# Fitting an antibody Fv to an HPF/RaiA family protein

Greasy side chains favor burial, whereas polar groups need hydrogen-bond partners to replace the water they lose. The site on this target, an HPF/RaiA family ribosome-associated protein from Polynucleobacter, posed both problems at once, spread across helix, strand and loop. All structures and outcomes here were computed predictions, not laboratory measurements.

Target sequence: MNLVLEAGGVIEPEFKVFVQNRVQFSLKKLFWLVHKIKVKYSVEVHSRTACNQICSIEIQTVNCRPIEVSITAKDQRTALEMGLRKIHKLLQKTFHQSQQYGRISRRILR

Starting antibody Fv: VH: EVQLQQSGPELVQPGASVKISCKTSGYSIKLRATHWVKQSHGKSLEWIGGIMPLFDAKSYKQSFKDKATLTVDKSSSTAYMELNSLTSEDSAVYYCATSIGDYWGQGTLVTVSA VL: DILLTQSPAILSVSPGERVSFSCRASQSVLSGLHWFQQRINGSPRLLIEYASKLESGIPSRFSGSGSGTDFTLTINSVESEDIADYYCQQSLRRPYTFGSGTKLEIK

A model of the two together, with the target as the first chain:
């Protein structure tokens, strides 16, 4: 597995650690199914709303099925948490479907 | 630029142990899995195991569970593999590699001789 | 364990010829199969990831195809620098496994 964090602006070291911890917590039981996760932050330039922080999460799985989620929220932490919940749900759905063919075993999930 | 630099060749006696290092640069060793691979002379590649520091997780091929120990020192950005109770069957070139094998170390020759 | 069978063991071709390497898995690996080149005294080098995705910096004469159990690496026009051993490797299930290799020789 490879975790990549990208941003167009300044990212504080403590926030990098926060992202790593949230990814670790959210994917603790699923990370063997993921070969790469990319977390990217950007800012929507319109100043009329406080909801301008964008978190995009792209997942490359063991079977090369890319999963991508993009969340806009008022802060980076909220955008990340919402994105990770969505990713976790999508990964579970994808591997439930794969298990219908009998080729993904519980050994992969360990 | 991603680089994996392995420790030099080892000539050791049967029953000894060896610890091979894999110093990484150009990425955070915490955030990327490191895999170890054995190549005996004239033979194919054999996956030994992998370590993913972010998840405090290690995985070994069954035949290597009592032979190899994988560790990572995050402060020096160095992965290690220790091989114990060496026999002539352990004589091989050993590689470290990232993730799916997108980057490889140069290999470490281990020769076990009486 | 998933067995990867590579054939033939040796390919001997002339420069400029098209060559294909076969890898057959004992059970489906979906697209979780990768191709490596290893020159004499060199480390393995990733050529193709996920059956068909050409790695950055690899010449376009290399291509990969297949899914499930049958996979092919193709060199469209062989060059002298392509003399090497070629391995397939699956990453769908642990333990990860490699094929026995195919040696490419140039006449």

Numbering runs sequentially along each chain. H: and L: mark the binder's heavy and light chains, and unprefixed residues belong to the target. Each design was compared with the parent sequence, the best one up to that point.

## Design 1

H:F55G came out far behind in the prediction. In the parent sequence, H:Phe55 of CDR-H2 lay against Met1, Gln24, Leu27, Lys28 and Phe31, a largely nonpolar patch suited to an aromatic ring. The glycine variant had no reliable pose, probably because removing the side chain left that patch uncovered and loosened the loop.

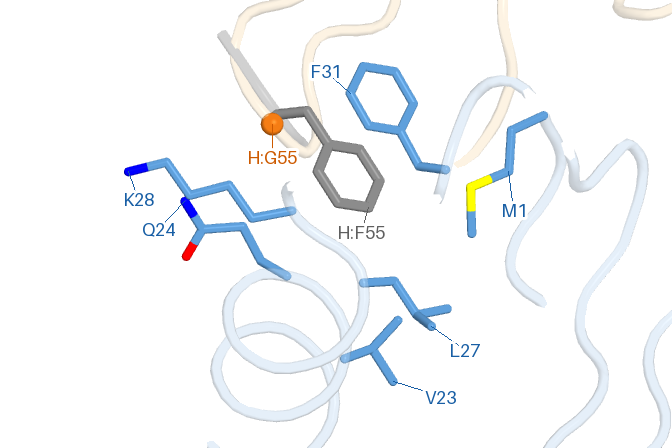
H:F55G overlaid on the parent pose near Met1, Leu27 and Phe31, with the old side chain gray, the new one orange and target residues blue. These views use one predicted model apiece and draw its polar contacts as dashes; only those that persist from model to model count as bonds in the text.

## Design 2

With H:R32L, the design fell far behind in the prediction. H:Arg32 in CDR-H1 had rested against Asn2, and no dependable placement emerged for its replacement. A branched hydrocarbon may be a poor neighbor for that polar amide, although this contact hardly explained so large a loss.

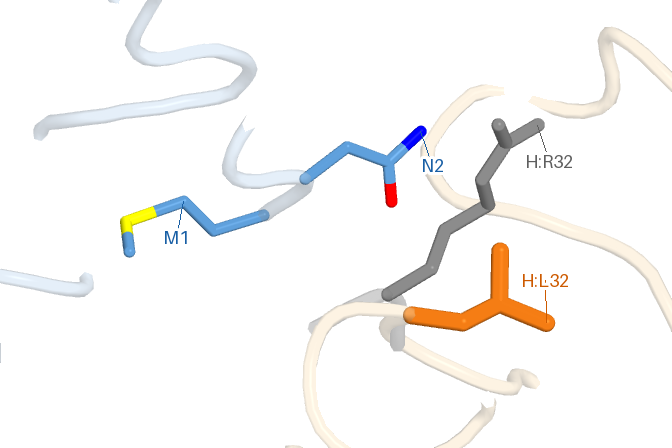
H:R32L beside Met1 and Asn2.

## Design 3

H:A57I + L:L30G + L:R93Q finished far behind the parent sequence in the prediction. H:Ala57 in CDR-H2 had packed against Phe31, L:Leu30 in CDR-L1 against Asn63, and L:Arg93 in CDR-L3 had grazed Ile104. The new complex could not be modelled confidently. Crowding by isoleucine and lost packing at glycine were both plausible causes.

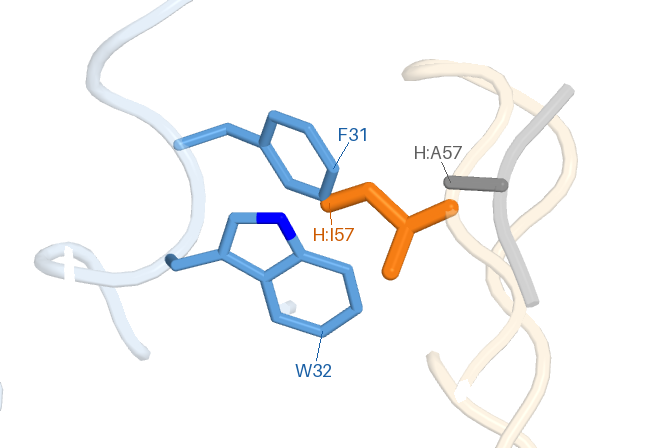
H:A57I overlaid on the parent pose near Phe31 and Trp32.

## Design 4

The prediction put H:F55Y far behind. Tyrosine added only a hydroxyl to the ring that had covered Met1, Leu27 and Phe31, yet the pose became uncertain. The patch may have offered that hydroxyl neither room nor a hydrogen-bond partner.

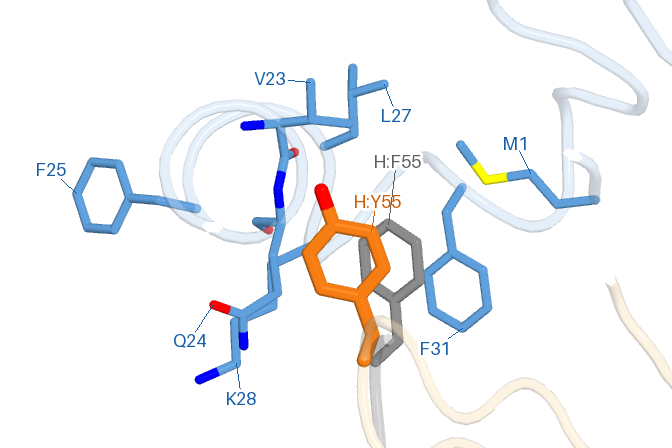
H:F55Y overlaid on the parent pose among Met1, Gln24, Leu27, Lys28 and Phe31.

## Design 5

H:R32Q + H:L54F + L:R93Q came out far behind in the prediction. The edits replaced the arginine beside Asn2, the CDR-H2 leucine lying against Gln20 and Gln24, and the arginine skimming Ile104. Glutamine kept polarity but lost charge, while phenylalanine added bulk against the helix. Without a trustworthy pose, these effects could not be separated.

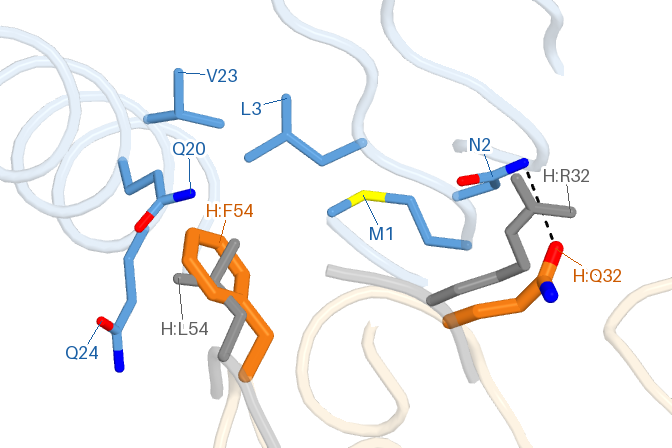
H:L54F and H:R32Q near Asn2, Gln20 and Gln24.

## Design 6

On its own, H:L54F also landed far behind in the prediction, so this edit could have accounted for the previous result. Leucine had fitted against Gln20 and Gln24, whereas phenylalanine gave no convincing complex. The larger, rigid ring probably suited that stretch of helix poorly.

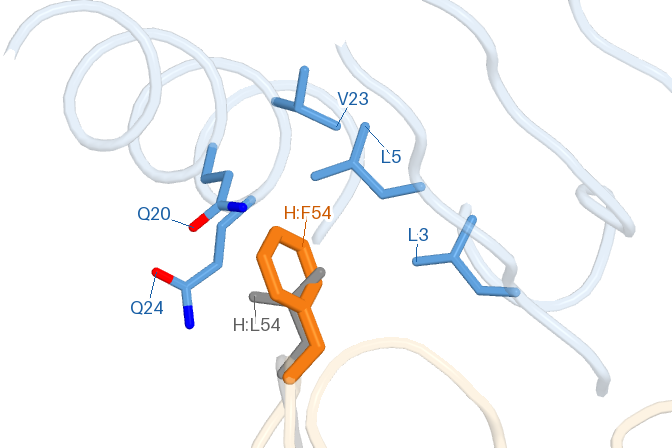
H:L54F near Leu3, Gln20, Val23 and Gln24.

## Design 7

H:F55V left the design far behind in the prediction, with its placement unresolved. Valine was nonpolar but probably too short to reach from Met1 across to Leu27 and Phe31. Together with the glycine and tyrosine results, this suggested a need for both phenylalanine's size and its unsubstituted ring.

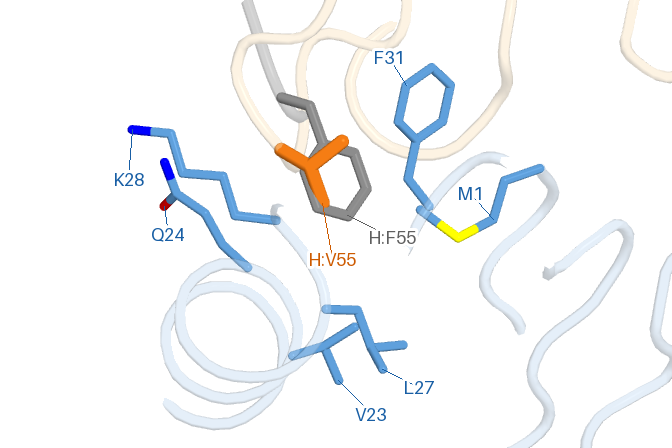
H:F55V among Met1, Gln24, Leu27, Lys28 and Phe31.

## Design 8

For H:R32P + H:A57I + H:S99V, the prediction came out far behind the parent sequence. The original residues had met Asn2, Phe31 and, lightly from CDR-H3, Met1 and Asn2. No firm pose remained. Proline may have distorted CDR-H1 between H:Leu31 and H:Ala33, whose backbones hydrogen-bonded to Leu3 and Met1, but either bulkier substitution could also have contributed.

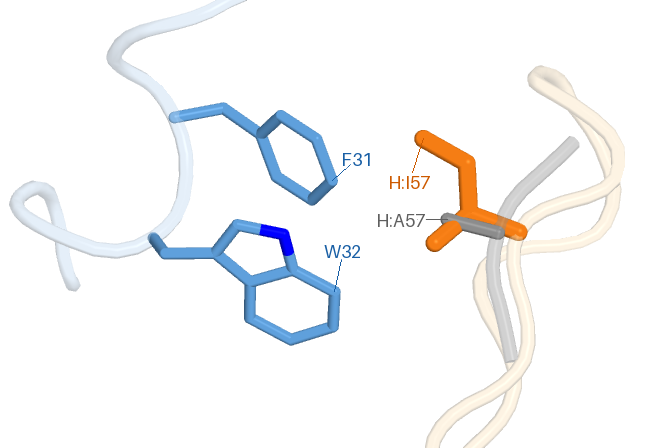
H:A57I overlaid on the parent pose beside Phe31 and Trp32.

## Design 9

L:L30S + L:G32L + L:S91D trailed far behind in the prediction. L:Leu30 had leaned on Asn63, L:Gly32 in CDR-L1 had brushed Val62, and L:Ser91 in CDR-L3 had lightly touched His35 and Val62. The variant could not be placed with confidence. Lost packing, added bulk or a partly buried carboxylate might each have been responsible.

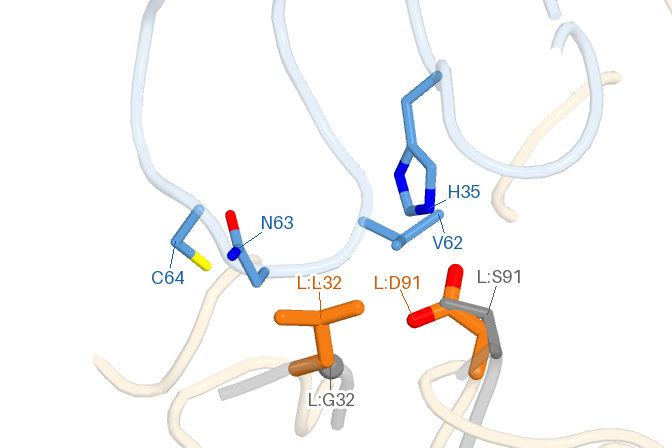
L:G32L and L:S91D near His35, Val62, Asn63 and Cys64.

## Design 10

H:K58R + H:S59K came out ahead in the prediction. In CDR-H2, H:Lys58 had made no consistent target contact, while the new arginine just reached Trp32. H:Lys59 packed against Trp32, as serine had. Lysine's long aliphatic stem and positive tip can both suit an indole ring, though neither edit was tested alone. Both were carried forward into the parent sequence.

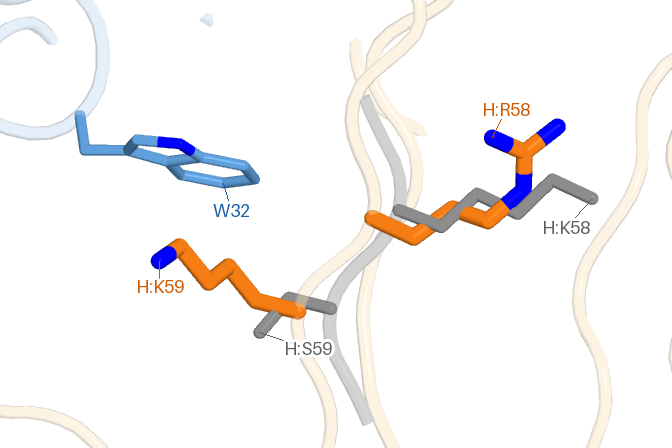
H:S59K and H:K58R beside Trp32.

## Design 11

The prediction placed H:L54N + L:R93V + L:Y96N far behind the updated parent sequence. There, H:Leu54 had packed against Gln20 and Gln24, L:Arg93 against Ile104, and L:Tyr96 of CDR-L3 had grazed His35. The variant's pose was unreliable. Both asparagines traded nonpolar surface for an amide, which may have weakened packing, but no edit was isolated.

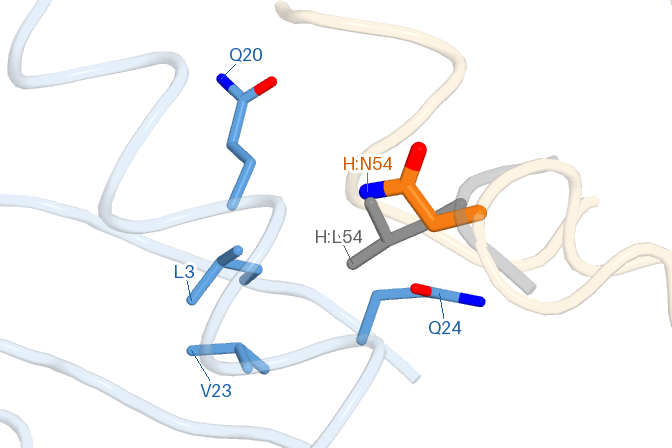
H:L54N overlaid on the parent pose near Gln20, Val23 and Gln24.

## Design 12

H:L54I + H:K59V + L:Y96R ended far behind in the prediction. Isoleucine shifted the branch point of the side chain facing Gln20 and Gln24, valine shortened the one on Trp32, and arginine introduced charge near His35. No credible pose distinguished these effects. Every design replacing H:Leu54 had fared badly, although only phenylalanine was tested singly.

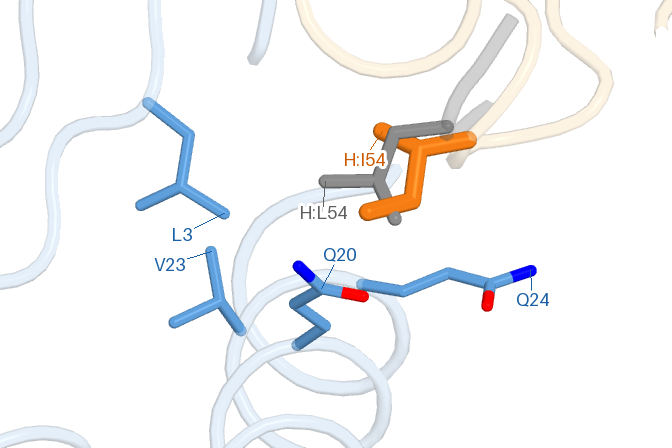
H:L54I near Leu3, Gln20, Val23 and Gln24.

## Design 13

L:R94F moved the design ahead in the prediction. Both the old arginine and the new phenylalanine in CDR-L3 packed against Trp32. The partner was therefore unchanged, but an aromatic ring probably covered the indole well without the cost of partly burying a charge. The edit joined the parent sequence.

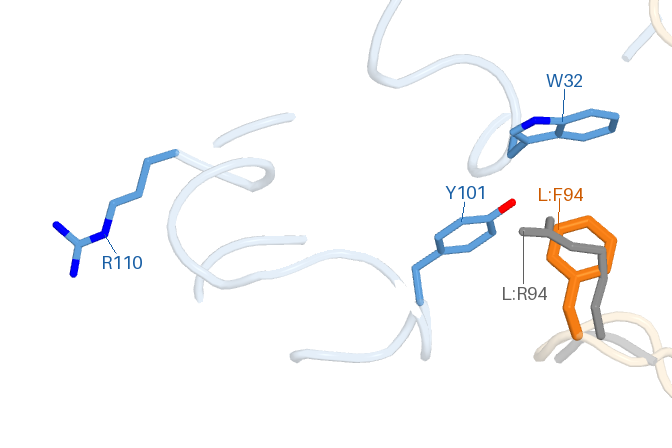
L:R94F with Trp32, Tyr101 and Arg110.

## Design 14

H:S99E + L:S31G + L:Y50S came out ahead in the prediction. H:Ser99 had only brushed Met1 and Asn2, whereas glutamate packed against Met1 and His35 and hydrogen-bonded to the histidine. In CDR-L2, replacing L:Tyr50 with serine gave up a hydrogen bond to His35 and packing on Gln60, while keeping contact with Cys64. In CDR-L1, L:Ser31 had packed against Cys64, but glycine only skimmed Asn63 and Cys64.

The unedited L:Ser91 also gained a hydrogen bond to His35. The smaller light-chain residues may have let the histidine settle between better partners, including a carboxylate well suited to its imidazole. The gain belonged to the combination, and all three edits were carried forward.

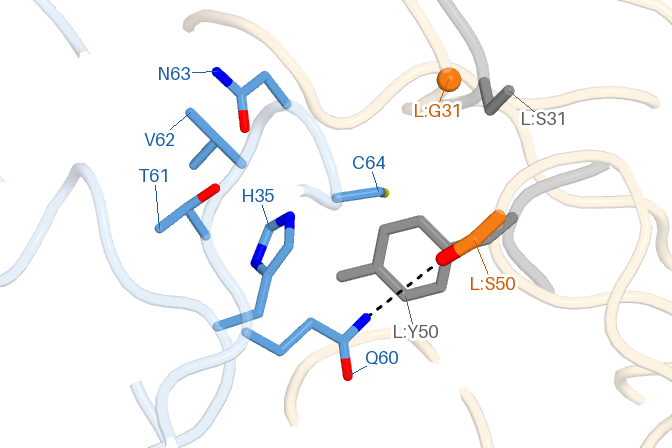
L:Y50S and L:S31G near His35, Gln60, Asn63 and Cys64.

## Design 15

L:R93Q came out about level in the prediction. The arginine had no persistent target contact in this parent sequence, and glutamine only grazed Arg103 and Ile104. Such a peripheral position apparently tolerated either residue, hinting that the other edits drove the losses in designs 3 and 5. The parent sequence was kept.

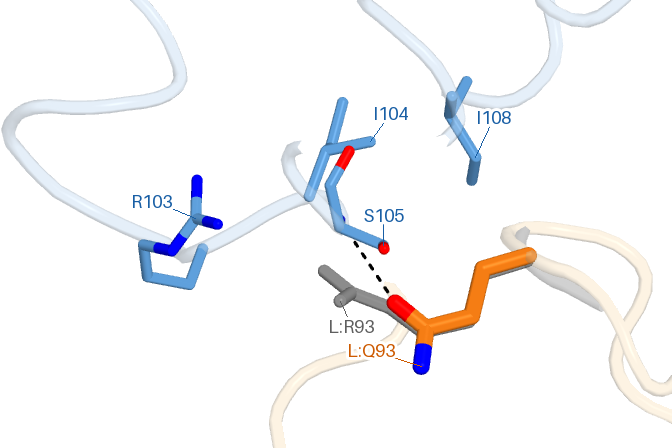
L:R93Q near Arg103 and Ile104.

## What the target wants from a binder

Design 14 was the best overall, far ahead of the start in the prediction and with a confidently modelled interface. It carried H:K58R + H:S59K + H:S99E + L:S31G + L:Y50S + L:R94F.

Final sequence: VH: EVQLQQSGPELVQPGASVKISCKTSGYSIKLRATHWVKQSHGKSLEWIGGIMPLFDARKYKQSFKDKATLTVDKSSSTAYMELNSLTSEDSAVYYCATEIGDYWGQGTLVTVSA VL: DILLTQSPAILSVSPGERVSFSCRASQSVLGGLHWFQQRINGSPRLLIESASKLESGIPSRFSGSGSGTDFTLTINSVESEDIADYYCQQSLRFPYTFGSGTKLEIK

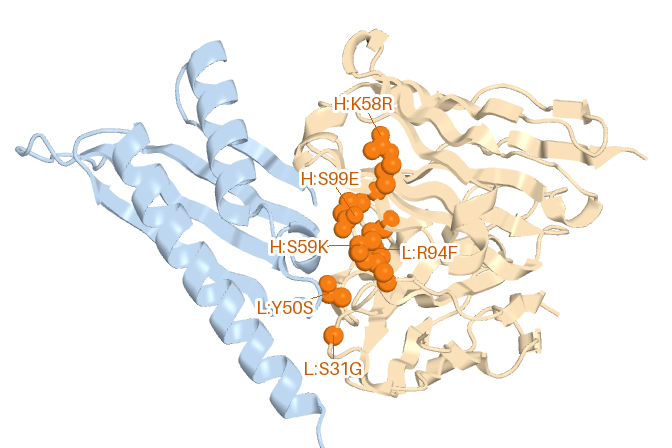
The final complex, with the target pale blue, the binder pale orange and side chains that differ from the start shown as orange spheres.

The predictions favored keeping the heavy-chain core: H:Phe55 over Met1, Leu27 and Phe31, H:Leu54 against Gln20 and Gln24, and H:Arg32 beside Asn2. The backbone hydrogen bonds from H:Leu31 and H:Ala33 to Leu3 and Met1 persisted, as did the hydrogen bond from H:Lys30 to Gln20.

Around that core, they favored covering Trp32 with aromatic L:Phe94 and, as a pair of edits, the long basic H:Arg58 and H:Lys59. At His35 they favored hydrogen-bond partners, H:Glu99 and L:Ser91, together with small residues at L:31 and L:50.

They disfavored shrinking or hydroxylating H:Phe55, an aromatic ring at H:54 and leucine at H:32. Enlarging H:Ala57, trimming L:Leu30 and replacing L:Tyr96 also looked risky, though that evidence came only from combined edits.